The target was a CheW-like domain-containing protein from Ferroacidibacillus organovorans, or possibly one domain of it. The site on its surface combined an acidic loop, hydrophobic side chains on neighbouring strands, and the ends of two helices. The binder was an antibody Fv. All structures and binding changes described here were computed from predicted interfaces, not measured.

Target sequence: MKCVTFRLGTEVYGLPVDAVRSIERLAKIRAVPCSPPHVLGIMNLRGVVTSVSDLHTVFSMEKCEQTEESRLLILADTAFLIDEALDVLDVNVEDIRAQEGQPEVISGVLQHSKDLIAILSPEQLVEQL

Starting design: VH: QVQLQESGPGLVAPSQSLSITCTVSGFSFKFVVVNWVRQPPGKGLEWLGMIRSNGKTYYNSALKSRLSISKDNSKSQVFLKMNSLHTDDTARYYCARQLVFSKLYWGQGTTVTVSS VL: DIVLTQSPASLSASVGETVTITCRASGNADGVLAWYQQKQGKSPQLLVYYASYLADGVPSRFSGSGSGTQYSLKINSLQPDDFGSYYCQHNWGGILTFGGGTKLEIK

Predicted starting complex, target first:
Amino acid sequence: MKCVTFRLGTEVYGLPVDAVRSIERLAKIRAVPCSPPHVLGIMNLRGVVTSVSDLHTVFSMEKCEQTEESRLLILADTAFLIDEALDVLDVNVEDIRAQEGQPEVISGVLQHSKDLIAILSPEQLVEQL
Amino acid sequence: QVQLQESGPGLVAPSQSLSITCTVSGFSFKFVVVNWVRQPPGKGLEWLGMIRSNGKTYYNSALKSRLSISKDNSKSQVFLKMNSLHTDDTARYYCARQLVFSKLYWGQGTTVTVSS
Amino acid sequence: DIVLTQSPASLSASVGETVTITCRASGNADGVLAWYQQKQGKSPQLLVYYASYLADGVPSRFSGSGSGTQYSLKINSLQPDDFGSYYCQHNWGGILTFGGGTKLEIK
């Protein structure tokens, strides 16, 4: 299985590559009044109005400043702001360990080359947001 | 900054019930997972139970018949109720937020004394 | 259910010494083991998670290791601020268990 990896703060997360349509540079985000706290706003992505959400808020993390390393992960019709895009890894599904007591959006944990990676469920991300 | 604050009765008589509130502030409560842990004076840590973000609960099997954990998302609060108190239930009670990789971050705790 | 057995139950050491505390699991903990420090009258604070990963802000003189049923916390060059109690903790199926604790006292 191939996973797109990325950074939120000091920790590494992953998504199945099949769930990620593209990784984009930050574009102009227009705030939307009365939106949920995790929604930064909307953007025009090649003619398609796309909602932008901040994963820091979803995981109850301190917000980080946007930098030139910041990216947007595009899933279906939603974009997620991340702090940095990292490598695409080819991983064994058997190495991903499910753990109870994690937030539902986390499907498992993987140890790869001494890195600890939280694997996200694309379905739960979309459903919960 | 994430903050957890326990609030409890302080002194409770035996056979009565204990209610403690954990208030969570500083971020969205929607995805928060909370554990309850107690520590009798001079003794170690004892896990009581957990409530997941979807409301599913897990309990210490030895105490399950006396425990109830619930939450109110609109108030960002988690509640611990313990029935049929004994003097052995005297302890400092903590709520602890469980983060990714099973990390626990603890509140300050509140002391409950069970005495006549 | 997994039972955690810490040893020693108490330990006396001097500033500058290196100490090791062990935690034995009654079954395979699969590396899901954390270490917490608790100073007198304070809440526990996370030191190590997933056996060997240091929590943010924890000095590098702390290190965790182990796999399967055997885990340890090592503290190099003890500082005055390191005295207190230490607990290992395991999470299995949403159930948390703690070791009995190790009290680290100044000699």
């Amino acid at each position: 299985m191939k996973c797109v990896t990325f950074r939120l703060g000091t920790e590494v997360y992953g998504l199945p590559v099949d769930a990620v349509r593209s990784i984009e540079r930050l574009a102009k985000i227009r705030a939307v009044p009365c939106s949920p706290p995790h929604v930064l706003g909307i953007m025009n992505l090649r003619g398609v109005v796309t909602s932008v959400s901040d994963l820091h808020t979803v995981f109850s993390m301190e917000k980080c400043e946007q930098t030139e390393e910041s990216r947007l992960l595009i899933l279906a019709d939603t974009a997620f702001l991340i702090d940095e895009a990292l490598d695409v890894l080819d991983v064994n599904v058997e190495d991903i360990r499910a753990q109870e007591g994690q937030p539902e959006v986390i499907s498992g944990v993987l140890q790869h080359s001494k890195d600890l990676i939280a694997i996200l469920s694309p379905e739960q991300l979309v459903e919960q947001l | 900054q994430v903050q957890l604050q326990e609030s409890g009765p302080g002194l409770v008589a035996p056979s009565q019930s204990l209610s403690i509130t954990c208030t969570v502030s500083g971020f969205s409560f929607k995805f928060v997972v909370v554990n309850w842990v107690r520590q009798p004076p001079g003794k170690g840590l004892e896990w009581l139970g957990m409530i997941r973000s979807n409301g599913k609960t897990y309990y210490n099997s030895a105490l399950k018949s006396r425990l109830s954990i619930s939450k109110d998302n609109s108030k960002s609060q988690v509640f611990l109720k313990m029935n049929s108190l004994h003097t052995d239930d005297t302890a400092r009670y903590y709520c602890a937020r469980q983060l990714v990789f099973s990390k626990l971050y603890w509140g300050q705790g509140t002391t409950v004394t069970v005495s006549s | 259910d997994i039972v955690l057995t810490q040893s020693p139950a108490s330990l006396s050491a001097s500033v500058g010494e290196t100490v090791t505390i062990t935690c034995r699991a009654s079954g395979n903990a699969d590396g899901v083991l954390a270490w917490y420090q608790q100073k007198q009258g304070k809440s526990p604070q996370l030191l190590v998670y997933y056996a060997s990963y240091l929590a943010d802000g924890v000095p590098s003189r702390f290190s965790g290791s182990g796999s399967g049923t055997q885990y340890s916390l090592k503290i190099n060059s003890l500082q005055p601020d390191d005295f207190g109690s230490y607990y290992c903790q395991h999470n299995w199926g949403g159930i948390l268990t703690f070791g009995g604790g190790t009290k680290l006292e100044i000699k």

Residues are numbered sequentially along each chain, not by an antibody scheme. At the start, heavy-chain Phe101 in CDR-H3 lay against the target's Glu11, Val109, Leu116, Ile117 and Ala118. CDR-H2 made polar contacts with the target's Glu100 and Glu104, CDR-H1 reached the helices, and light-chain tyrosines gathered around the target's Leu116. Each step made one swap in the current lead, initially this design.

The first step changed light-chain aspartate 30 to tyrosine, and the design ranked about the same. In CDR-L1, the aspartate only grazed the target's Arg97, and the much larger tyrosine did no more. Some heavy-chain contacts shifted without net benefit, so the starting design remained the current lead.

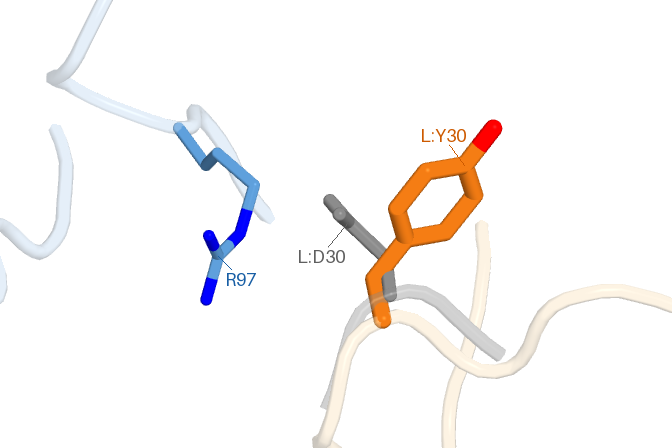
Light-chain aspartate 30 (gray) to tyrosine (orange), beside the target's Arg97 (blue). These views use one predicted model apiece and draw its polar contacts as dashes; only those that persist from model to model count as bonds in the text.

Swapping heavy-chain tyrosine 58 to isoleucine left the ranking essentially unchanged. This CDR-H2 tyrosine had hydrogen-bonded to the target's Glu100, whereas isoleucine, with no polar group on its side chain, found no lasting contact. Heavy-chain Arg52 also lost its salt bridge to the target's Glu104. These interactions may have been worth little because water competes for the same groups. Tyrosine stayed.

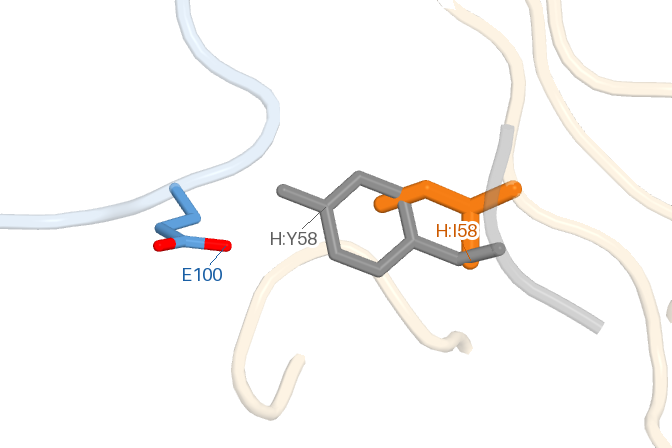
Heavy-chain tyrosine 58 to isoleucine, with the target's Glu100.

With a change of heavy-chain serine 53 to tyrosine, the design ranked far lower. The small CDR-H2 serine had formed a hydrogen bond with the target's Glu104. The variant could not be placed reliably on the target, so its contacts were unknown, but a bulky ring plausibly did not fit where a short hydroxyl side chain had. The swap was dropped.

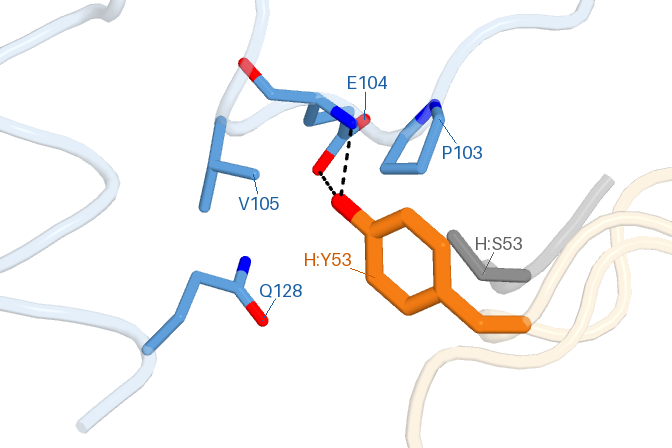
Heavy-chain serine 53 to tyrosine, near the target's Pro103, Glu104, Val105 and Gln128.

Next came heavy-chain glutamine 98 to methionine, which ranked higher. Glutamine, in CDR-H3, had hydrogen-bonded to the backbone of the target's Gly101, and methionine rested against that residue instead. Glycine leaves its backbone open to close approach, and a flexible nonpolar side chain may have covered it without the cost of stripping water from an amide. Heavy-chain Phe31 also gained contact with the target's Leu129, although heavy-chain Tyr58 lost its bond to the target's Glu100. This design became the current lead.

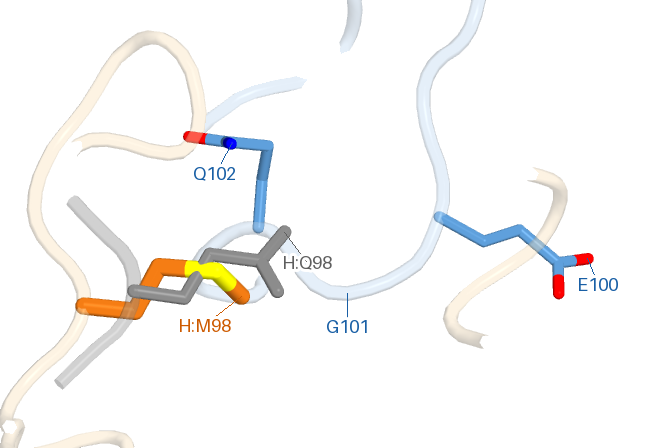
Heavy-chain glutamine 98 to methionine, alongside the target's Glu100, Gly101 and Gln102.

On that background, changing heavy-chain serine 28 to phenylalanine produced a design that ranked higher. The CDR-H1 serine had only brushed the target's Thr57 and Ser60. Phenylalanine settled against the target's His38, Val58 and Leu129, and its backbone hydrogen-bonded to that of the target's Thr57. Heavy-chain Val2 also met the target's Met61. The ring probably helped by covering a largely hydrophobic patch that serine was too small and polar to use. The current lead now carried heavy-chain Phe28 and Met98.

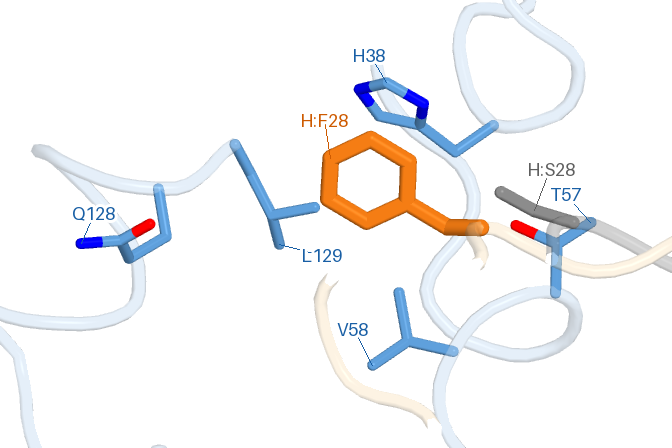
Heavy-chain serine 28 to phenylalanine, among the target's His38, Thr57, Val58, Gln128 and Leu129.

The swap of light-chain tyrosine 49 to tryptophan ranked far lower than the current lead and was discarded. Either ring at this framework position lay against the target's Leu116. Across the interface, however, heavy-chain Phe28 and Arg97 lost their hydrogen bonds to the target's backbone at Thr57 and Val58. The larger ring may have nudged the whole Fv out of position while keeping its own contact.

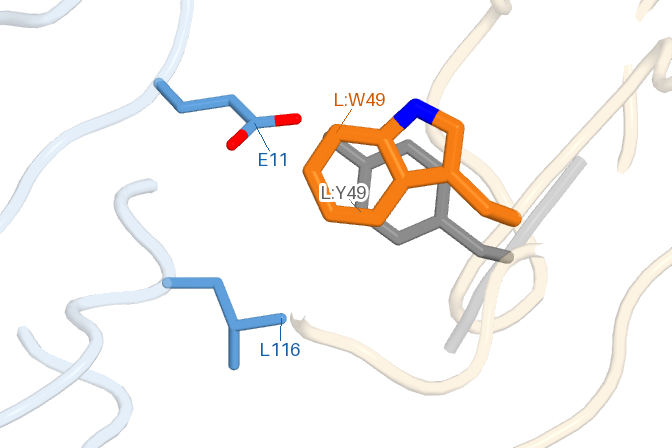
Light-chain tyrosine 49 to tryptophan, with the target's Glu11 and Leu116.

Changing light-chain glycine 93 to asparagine made no real difference to the ranking. Both residues, in CDR-L3, hardly reached the target's Glu100, so the added amide had no steady partner on the target. The current lead kept its glycine.

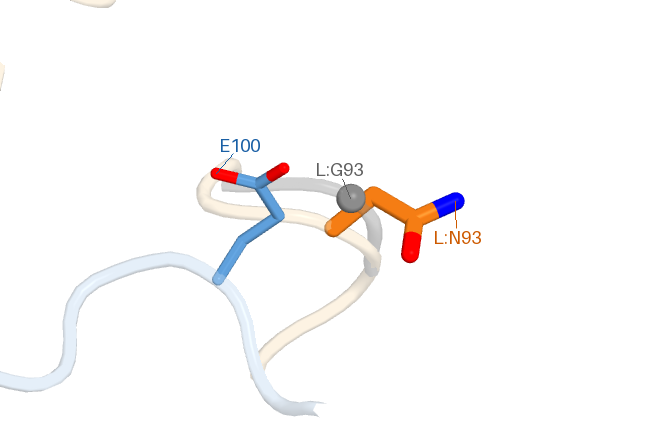
Light-chain glycine 93 to asparagine, near the target's Glu100.

When the next step changed light-chain tyrosine 53 to aspartate, the result ranked far lower. This CDR-L2 tyrosine had hydrogen-bonded to the target's Gln111 and the backbone of its Lys114, while leaning on its Lys114 and Leu116. No dependable bound arrangement emerged for the variant. A short, charged side chain probably could not replace both the ring's packing and the hydroxyl's reach, and tyrosine was retained.

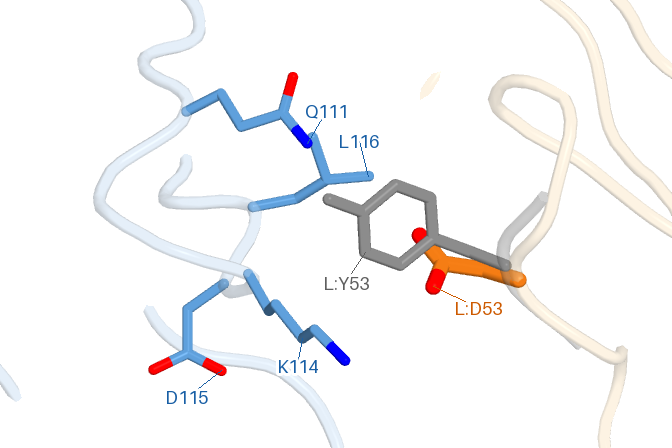
Light-chain tyrosine 53 to aspartate, with the target's Gln111, Lys114, Asp115 and Leu116.

Light-chain aspartate 30 to tyrosine was then tried on the updated current lead, and the two ranked about level. By now the aspartate formed a salt bridge with the target's Arg97, which tyrosine replaced with packing against the same residue. Arginine can pair with either a carboxylate or an aromatic ring, and the trade appeared roughly even, though several heavy-chain contacts also changed. Aspartate stayed.

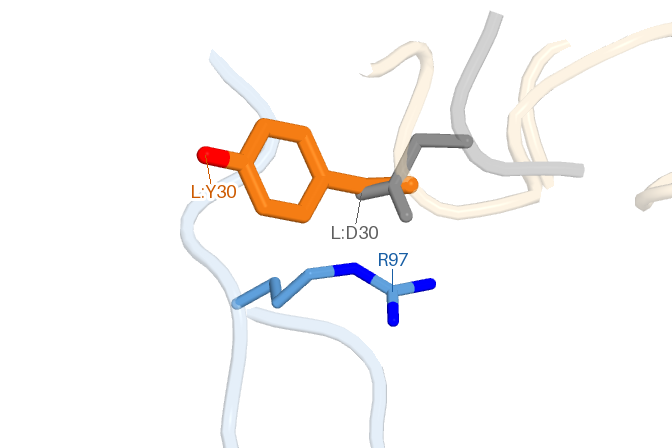
Light-chain aspartate 30 to tyrosine, shown with the target's Arg97.

A swap of heavy-chain valine 33 to tyrosine ranked far lower. Valine, in CDR-H1, had sat against the target's Pro103. Tyrosine kept that contact, reached the target's Gln102 and hydrogen-bonded to its Glu104. Meanwhile, heavy-chain Val2 and Phe27 left the target's Met61, and heavy-chain Phe28 lost its backbone bond to the target's Thr57. Making room for the ring apparently cost more than its new contacts repaid, and valine was kept.

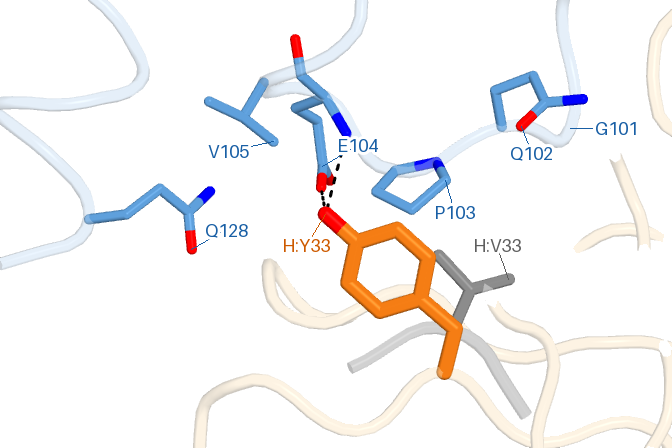
Heavy-chain valine 33 to tyrosine, beside the target's Gly101 through Val105 and Gln128.

After a change of light-chain glycine 93 to leucine, the design ranked lower. Like glycine and asparagine, leucine merely skimmed the target's Glu100, so local contacts did not explain the drop. The distant contacts of heavy-chain Val2 and Phe27 with the target's Met61 were lost, as was the backbone bond of heavy-chain Phe28. Since asparagine had been tolerated, leucine's nonpolar bulk was a likelier cause than the loss of glycine itself. The current lead stood.

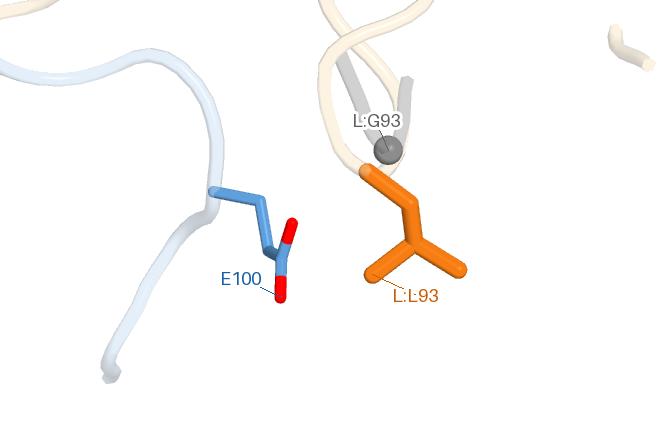
Light-chain glycine 93 to leucine, with the target's Glu100.

The step from light-chain asparagine 91 to tyrosine ranked far lower and was not carried forward. This CDR-L3 asparagine had hydrogen-bonded to the backbone of the target's Glu100. Tyrosine bonded to the target's backbone at both Glu100 and Gly101 and pressed against them, but heavy-chain Val2 lost the target's Met61 and heavy-chain Phe28 lost its backbone bond. Extra bulk against the acidic loop may have tilted the antibody.

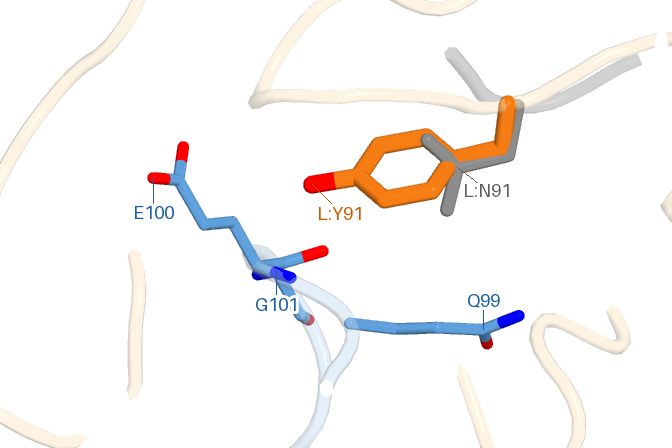
Light-chain asparagine 91 to tyrosine, alongside the target's Gln99, Glu100 and Gly101.

Changing heavy-chain valine 100 to tyrosine gave a variant that ranked far lower. The CDR-H3 valine had nestled against the target's Tyr13 and Ile106. Tyrosine kept the latter contact, reached the target's Val109 and Ala118, and hydrogen-bonded to its Glu11. The binder shifted, with heavy-chain Val2 and Phe27 leaving the target's Met61 and heavy-chain Arg97 losing its bond to the target's Val58. This hydrophobic spot seemed sized for a compact side chain, and valine remained.

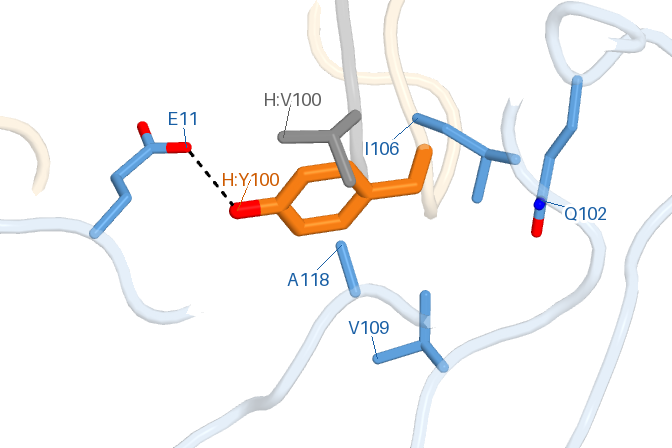
Heavy-chain valine 100 to tyrosine, with the old binder overlaid on the new pose, among the target's Glu11, Gln102, Ile106, Val109 and Ala118.

With light-chain tyrosine 49 swapped to aspartate, the design ranked far lower, leaving the current lead unchanged. Aspartate scarcely reached the target's Leu116, which the ring had covered, and heavy-chain contacts with the target's Met61 and Thr57 were lost. A carboxylate is a poor partner for leucine. Together with the tryptophan result, this suggested that the position needed nonpolar surface of about tyrosine's size.

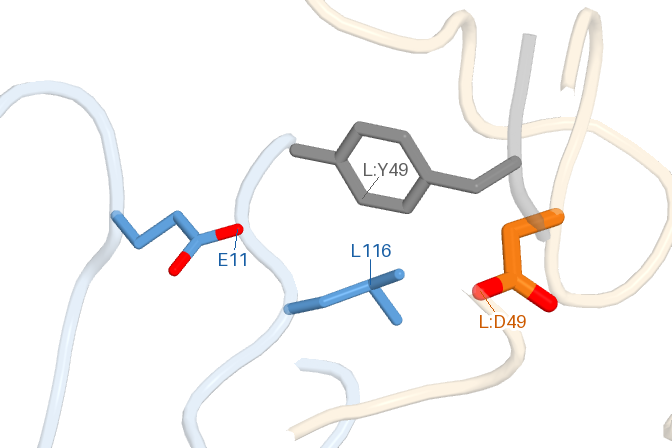
Light-chain tyrosine 49 to aspartate, near the target's Glu11 and Leu116.

The best design overall combined two heavy-chain swaps, glutamine 98 to methionine and serine 28 to phenylalanine. It ranked far higher than the start, and its interface was predicted with moderate confidence.

Final design: VH: QVQLQESGPGLVAPSQSLSITCTVSGFFFKFVVVNWVRQPPGKGLEWLGMIRSNGKTYYNSALKSRLSISKDNSKSQVFLKMNSLHTDDTARYYCARMLVFSKLYWGQGTTVTVSS VL: DIVLTQSPASLSASVGETVTITCRASGNADGVLAWYQQKQGKSPQLLVYYASYLADGVPSRFSGSGSGTQYSLKINSLQPDDFGSYYCQHNWGGILTFGGGTKLEIK

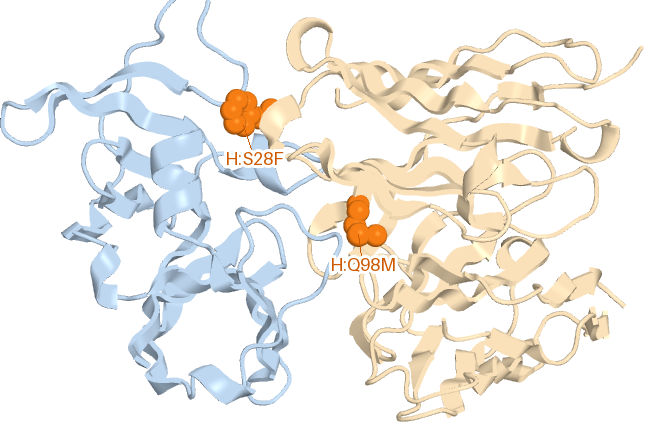
The whole final complex, with the target pale blue, the binder pale orange, and the side chains of heavy-chain Phe28 and Met98 as orange spheres.

Against this target, the predictions favored nonpolar packing at two heavy-chain positions: a phenylalanine at 28 against the target's His38, Val58 and Leu129, and a methionine at 98 over its Gly101. They favored keeping compact residues along the acidic loop and beside the strands, namely heavy-chain Val33 and Val100 for packing, and heavy-chain Ser53 and light-chain Asn91 for hydrogen bonds. Around the target's Leu116, they preferred tyrosines at light-chain 49 and 53. Heavy-chain Phe101 on the strands and heavy-chain Arg52 at the acidic loop also looked central, although neither was swapped.

Heavy-chain 58 and light-chain 30 tolerated the swaps tried, as light-chain 93 did asparagine, but offered no gain. The predictions disfavored tyrosine at the compact positions, aspartate in place of light-chain Tyr49 or Tyr53, tryptophan at light-chain 49 and leucine at light-chain 93. Added bulk improved predicted binding where it seemed to cover unused hydrophobic surface, and tended to weaken it when heavy-chain contacts with the target's Thr57 to Met61 stretch slipped.